# Reading Substitutions in a Nanobody Designed Against Cas2

The starting design is a nanobody (VHH) of 125 residues, and its target is the CRISPR-associated endoribonuclease Cas2. At the outset the two have no dependable arrangement: the model cannot say with confidence where the nanobody sits, so there are no starting contacts to reason from. Every structure and outcome here is computational, with a predicted interface score standing in for an assay.

Target sequence: MAYLVDYDIADPKRLRKVAWACEDFGLRKQYSVFFCRLSATDLVRLRSRLYDIVDLDRDQVLFRATLQAVRGPDQGNRAADRAA

Starting design: DVQLVESGGGLVQPGGSLRLSCAASGRTVSRNSMGWFRQAPGKEREFVVAIVGGIIQNDAVSLEGRFTISRDNAKNTVYLQINSLRPEDTAVYYCASSSRKSFDLIGLAAGYTYWGQGTLVTVSS

Residues are numbered sequentially along each chain, not by an antibody convention. Substitutions always belong to the binder, and CDR1, CDR2 and CDR3 are its three variable loops. Each trial is built on and compared with the template, meaning the best design so far.

## Trial 1: K101R

K101R, in CDR3, leaves the score essentially unchanged. Arginine keeps the positive charge of lysine while spreading it over a flat group with more hydrogen-bond donors. Neither version settles on the target, and the starting design remains the template.

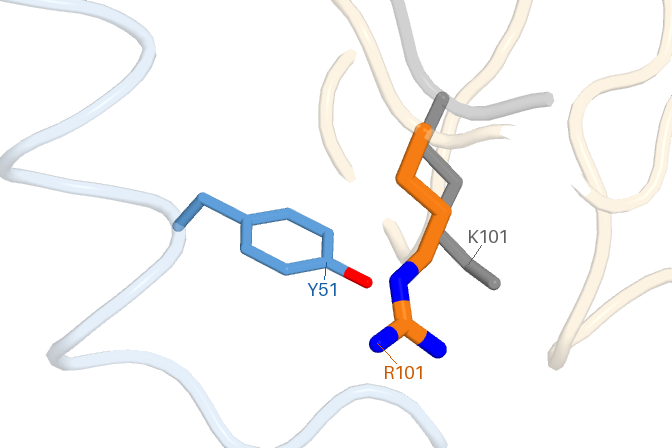
K101R is shown with target Y51, with the old side chain in gray, the new one in orange and target residues in blue. Here and below, any dashes link polar atoms that lie close in one sampled model; only those that persist from model to model count as bonds in the text.

## Trial 2: S30T + K101V

S30T + K101V is computed to be about neutral. Threonine adds a methyl group at a CDR1 position, and valine replaces the long, charged CDR3 side chain with a short hydrophobic one. The placement is still uncertain, and neither substitution is kept.

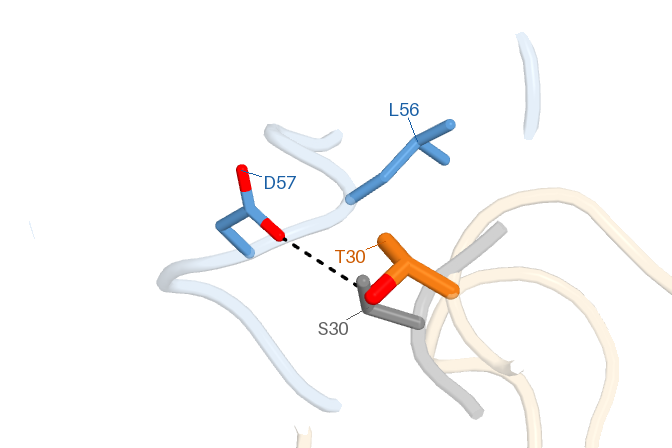
S30T is shown with target L56 and D57.

## Trial 3: G54R

G54R is predicted to weaken binding. This CDR2 glycine has no side chain and can adopt backbone angles that other residues find costly. Arginine may restrict the loop or crowd its surroundings, but with no reliable complex before or after, that is conjecture. The glycine stays.

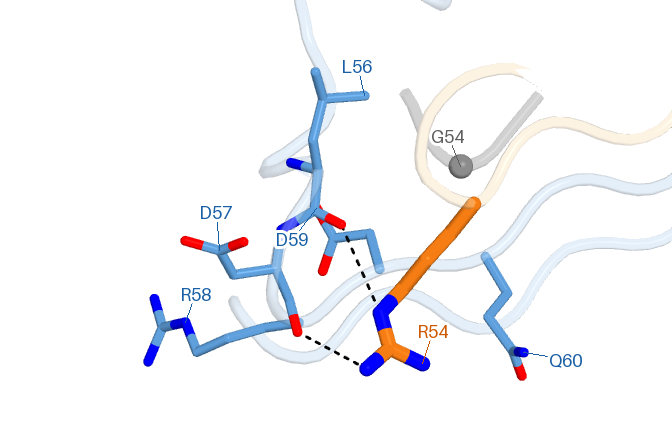
G54R is shown with target residues L56 through Q60.

## Trial 4: S30W + G53W

S30W + G53W is inferior by the score. Two very small residues, one in CDR1 and one in CDR2, become the largest aromatic. Tryptophan can bury a broad surface when a pocket awaits it, but no defined interface emerges here. The pair is discarded, with no way to divide the blame.

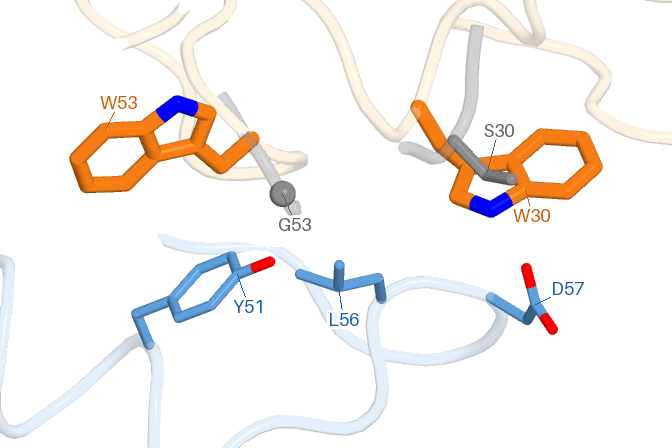
G53W and S30W are shown with target Y51, L56 and D57.

## Trial 5: I56N

I56N gives a poorer predicted binder, and the template stands. A hydrophobic, beta-branched CDR2 residue that favors extended backbone becomes a polar amide that favors it less. Either property might matter, although no trustworthy contacts are available to tell us.

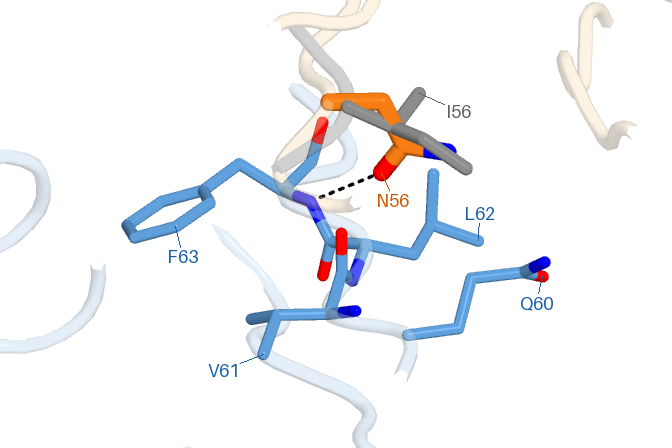
I56N is shown with target Q60, V61, L62 and F63.

## Trial 6: I56W + I106E

I56W + I106E is computed to be unfavorable. One isoleucine becomes a bulky ring in CDR2, and another becomes an acid in CDR3. The binder still finds no definite seat, so the cost could come from the bulk, the charge or both. Both isoleucines are retained.

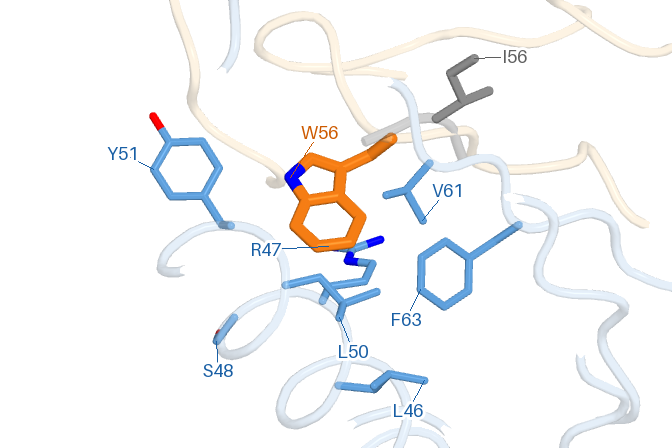
I56W is shown with target residues including R47, L50, Y51, V61 and F63.

## Trial 7: S30I

S30I makes no appreciable difference to predicted binding. Trading a small hydroxyl side chain for a branched hydrocarbon leaves the complex as ill-defined as before. Together with trial 2, this suggests that CDR1 position 30 is indifferent to moderate changes in this background. The template is unchanged.

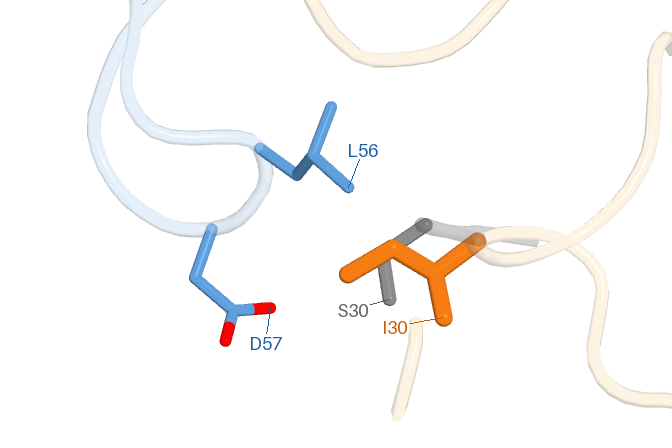
S30I is shown with target L56 and D57.

## Trial 8: G53R

With G53R, the design is inferior by the score and is set aside. Both variants that put a large residue at this CDR2 position have now lost ground, as has arginine at the neighboring glycine. The loop may need compactness or flexibility here, though no contacts confirm it.

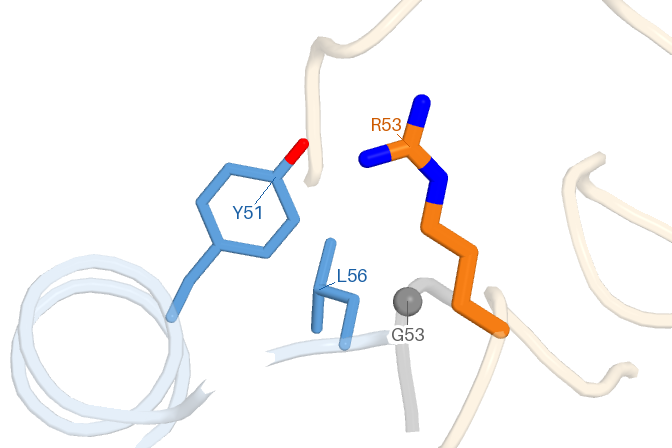
G53R is shown with target Y51 and L56.

## Trial 9: V29F + N58D

V29F + N58D is predicted to strengthen binding greatly, and it becomes the template. For the first time the nanobody takes a well-defined position. In CDR2, binder D58 forms a main-chain hydrogen bond with target F63, rests against target R64 and makes a salt bridge with that arginine. Binder F29, in CDR1, has no consistent contact with the target.

Aspartate is nearly the same shape as asparagine but carries a negative charge, so a plausible reading is that pairing with target R64 anchors CDR2 beside a target strand. However, the substitutions arrive together, and F29 could help indirectly by shaping the binder's loops. Both are carried forward.

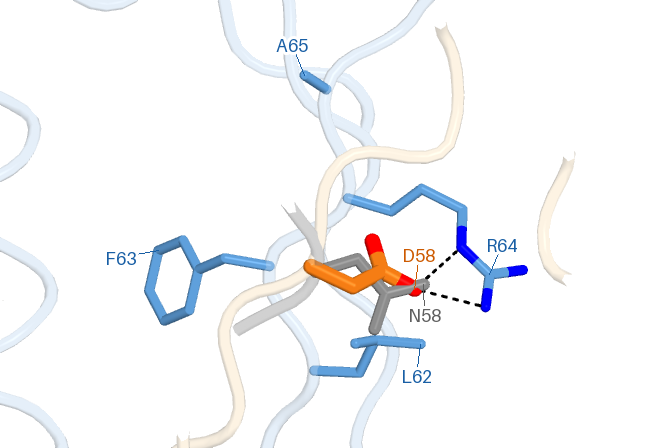
N58D is shown with target L62, F63, R64 and A65.

## Trial 10: Q57I

Q57I yields a far better predicted binder and is adopted as the template. The old CDR2 glutamine hydrogen-bonds to target R47 and to the backbone of target F63, and it also lies against F63. Isoleucine gives up all of that and instead leans on R47, a helix residue whose side chain has a long nonpolar stem.

The neighbors adjust as well. Binder D58 gains a main-chain hydrogen bond with target A65, and binder D59 gains a salt bridge with target R47. Meanwhile, binder I55 and A60 lose touch with target R47 and R64, respectively, and binder F103 loses a backbone hydrogen bond to R47.

Isoleucine probably suits the extended backbone and leaves the charged tip of R47 free to meet the aspartate. Notice that giving up hydrogen bonds can pay when the surrounding interface fits better as a result.

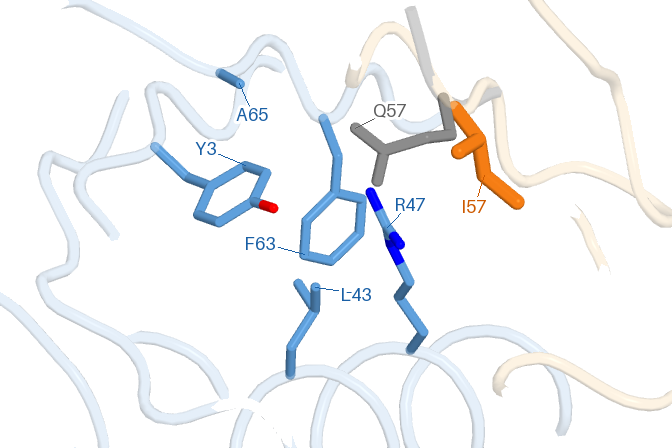
Q57I is shown with target Y3, L43, R47, F63 and A65.

## Trial 11: G54Q

G54Q is computed to be unfavorable. Binder G54 makes a main-chain hydrogen bond with target V61. Glutamine preserves it, adds a hydrogen bond to the backbone of target L56, and touches target L56 and D59. Elsewhere, framework residue N73 loses its hydrogen bond to target D57.

The added contacts therefore bring no net benefit. A side chain here may strain the binder's turn or nudge the framework away from the target loop. Glycine is kept.

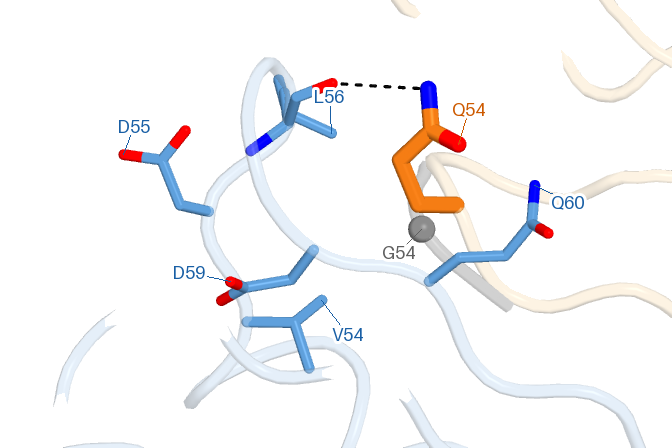
G54Q is shown with target V54, D55, L56, D59 and Q60.

## Trial 12: G54A + D59N

G54A + D59N is far inferior by the score, so the template stands. Binder A54 keeps the main-chain bond with target V61 and adds a contact with target V54. Binder N59, now uncharged, loses the salt bridge to target R47 and makes no lasting contact in its place.

Binder D58 also loses its backbone bond to target A65, while binder A60 again touches target R64 and binder F103 regains its backbone bond to R47. Much of the rearrangement in trial 10 is thus undone. The missing charge is a likely cause, but the other replacements of G54 were also unfavorable, so alanine may share the cost.

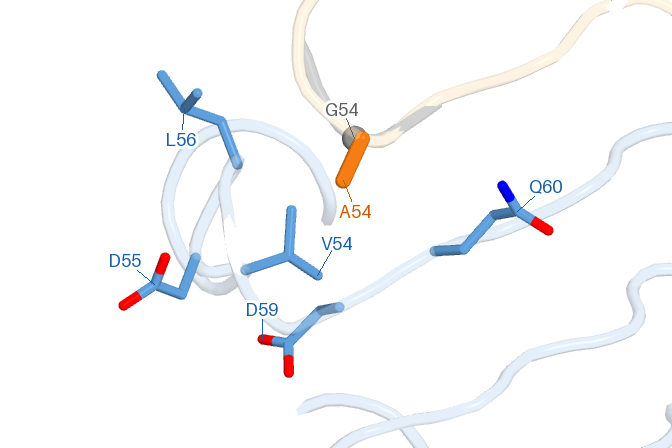
G54A is shown with target V54, D55, L56, D59 and Q60.

## Trial 13: I55A + I56Y

I55A + I56Y is predicted to weaken binding sharply. In the template, binder I55 nestles among target L50, Y51, V61 and F63, a hydrophobic patch where helix meets strand. Binder I56 lies against target Q60 and L62, and its main chain hydrogen-bonds with target V61 and F63.

After the change, the model can no longer place the nanobody reliably. Alanine is presumably too small to fill the patch, and tyrosine may fit poorly along the strand. Their effects cannot be separated, and neither is kept.

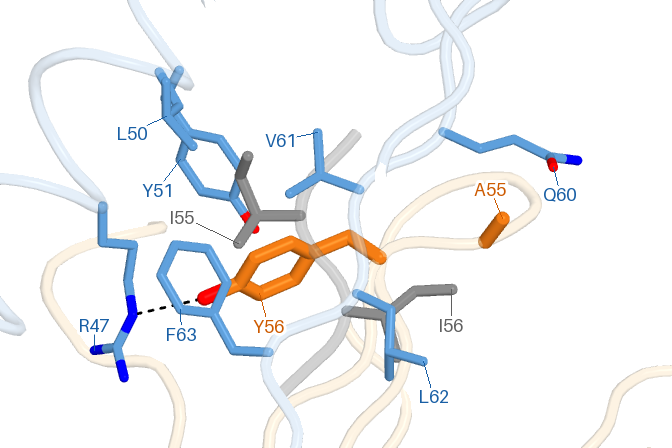
I56Y and I55A are shown with target R47, L50, Y51 and Q60 through F63.

## Trial 14: I56L + D104E

I56L + D104E is superior by the score and becomes the template. Binder L56 has the same partners as the isoleucine, touching target Q60 and L62 and keeping the backbone bonds to target V61 and F63. In CDR3, D104 only grazes target V44, whereas E104 settles against it.

Glutamate's extra methylene plausibly supplies the reach, while leucine's different branching might improve the fit without changing partners. The gain belongs to the pair, and both are carried forward.

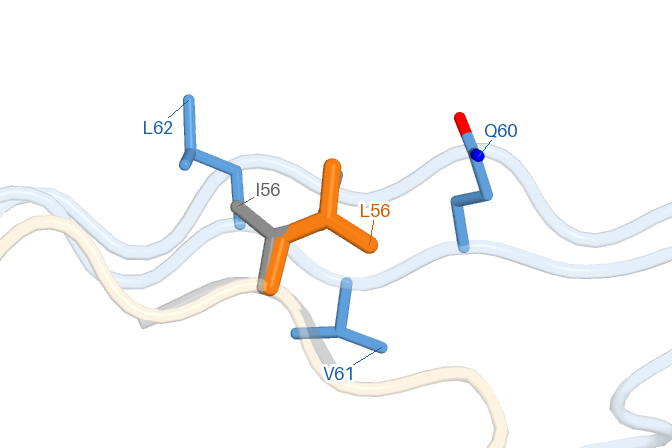
I56L is shown with target Q60, V61 and L62.

## Trial 15: D59S + F103L

D59S + F103L makes a much poorer predicted binder. In the template, binder D59 forms the salt bridge with target R47, and the ring of binder F103 spreads across target V44, R47, S48 and Y51 on the helix. Serine has no charge, and leucine offers less surface than the ring.

The variant has no dependable placement, perhaps because two holds on the same helix are loosened together. Neither loss is tested alone, and the template is retained.

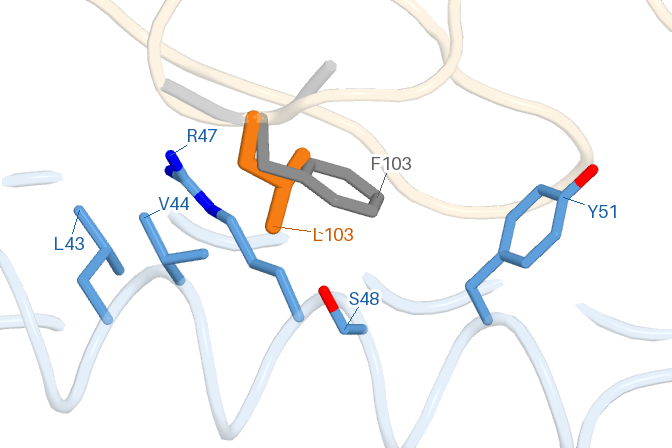
F103L, overlaid on the template's pose, is shown with target L43, V44, R47, S48 and Y51.

## Trial 16: L56I + D58N

L56I + D58N is computed to be strongly unfavorable and is not adopted. Both substitutions restore starting residues. Binder I56 keeps the contacts of the leucine, and binder N58 still bonds to the backbone of target F63 and A65 and touches target R64. What disappears is the salt bridge with R64.

Because isoleucine served at position 56 through the large gains of trials 9 and 10, the lost charge is the likelier explanation. This remains an inference, since position 58 never changes alone.

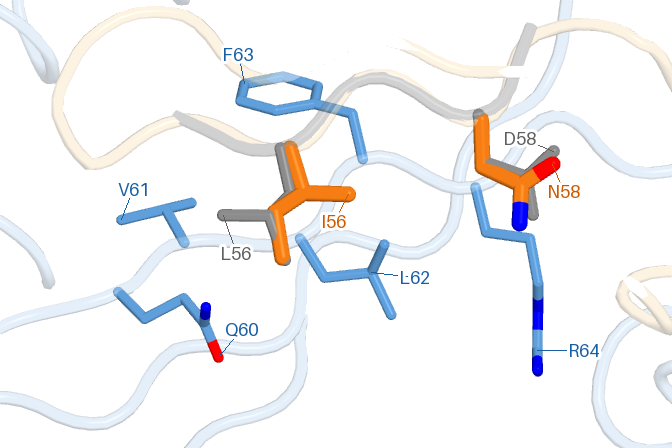
L56I and D58N are shown with target residues Q60 through R64.

## The final design

The best design overall is the template from trial 14, which carries V29F + I56L + Q57I + N58D + D104E. It is a far better predicted binder than the start, and its interface is modelled with confidence.

Final sequence: DVQLVESGGGLVQPGGSLRLSCAASGRTFSRNSMGWFRQAPGKEREFVVAIVGGILIDDAVSLEGRFTISRDNAKNTVYLQINSLRPEDTAVYYCASSSRKSFELIGLAAGYTYWGQGTLVTVSS

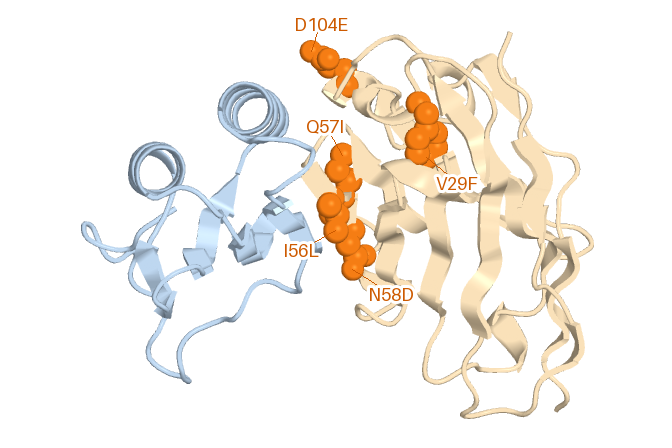
The whole final complex is shown with the target in pale blue, the binder in pale orange and side chains that differ from the start as orange spheres.

## What this target wants from a binder

The predictions favor a CDR2 that runs alongside the target strand from V61 to A65, held by main-chain hydrogen bonds from binder positions 54, 56 and 58. They favor glycine at 54 and substantial aliphatic side chains at 55 to 57: I55 in the hydrophobic patch, L56 over target Q60 and L62, and I57 against target R47. Two acids follow, with binder D58 paired to target R64 and binder D59 to target R47.

On the target helix, the modelled interface uses an aromatic ring at binder 103 and a glutamate at 104 long enough to reach target V44, while binder V52 and K101 meet target Y51. The framework contributes too, with binder V61 against target A65, T66 and L67, and binder N73 bonded to target D57.

The predictions argue against large residues at binder 53, any of the tested side chains at 54, and asparagine or aromatics at 56. They also discourage shrinking I55 or F103 and neutralizing either aspartate, although much of this evidence comes from paired substitutions. Overall, they favor a snug pairing of strands, supported by hydrophobic contact and by a negative charge for each of the two target arginines.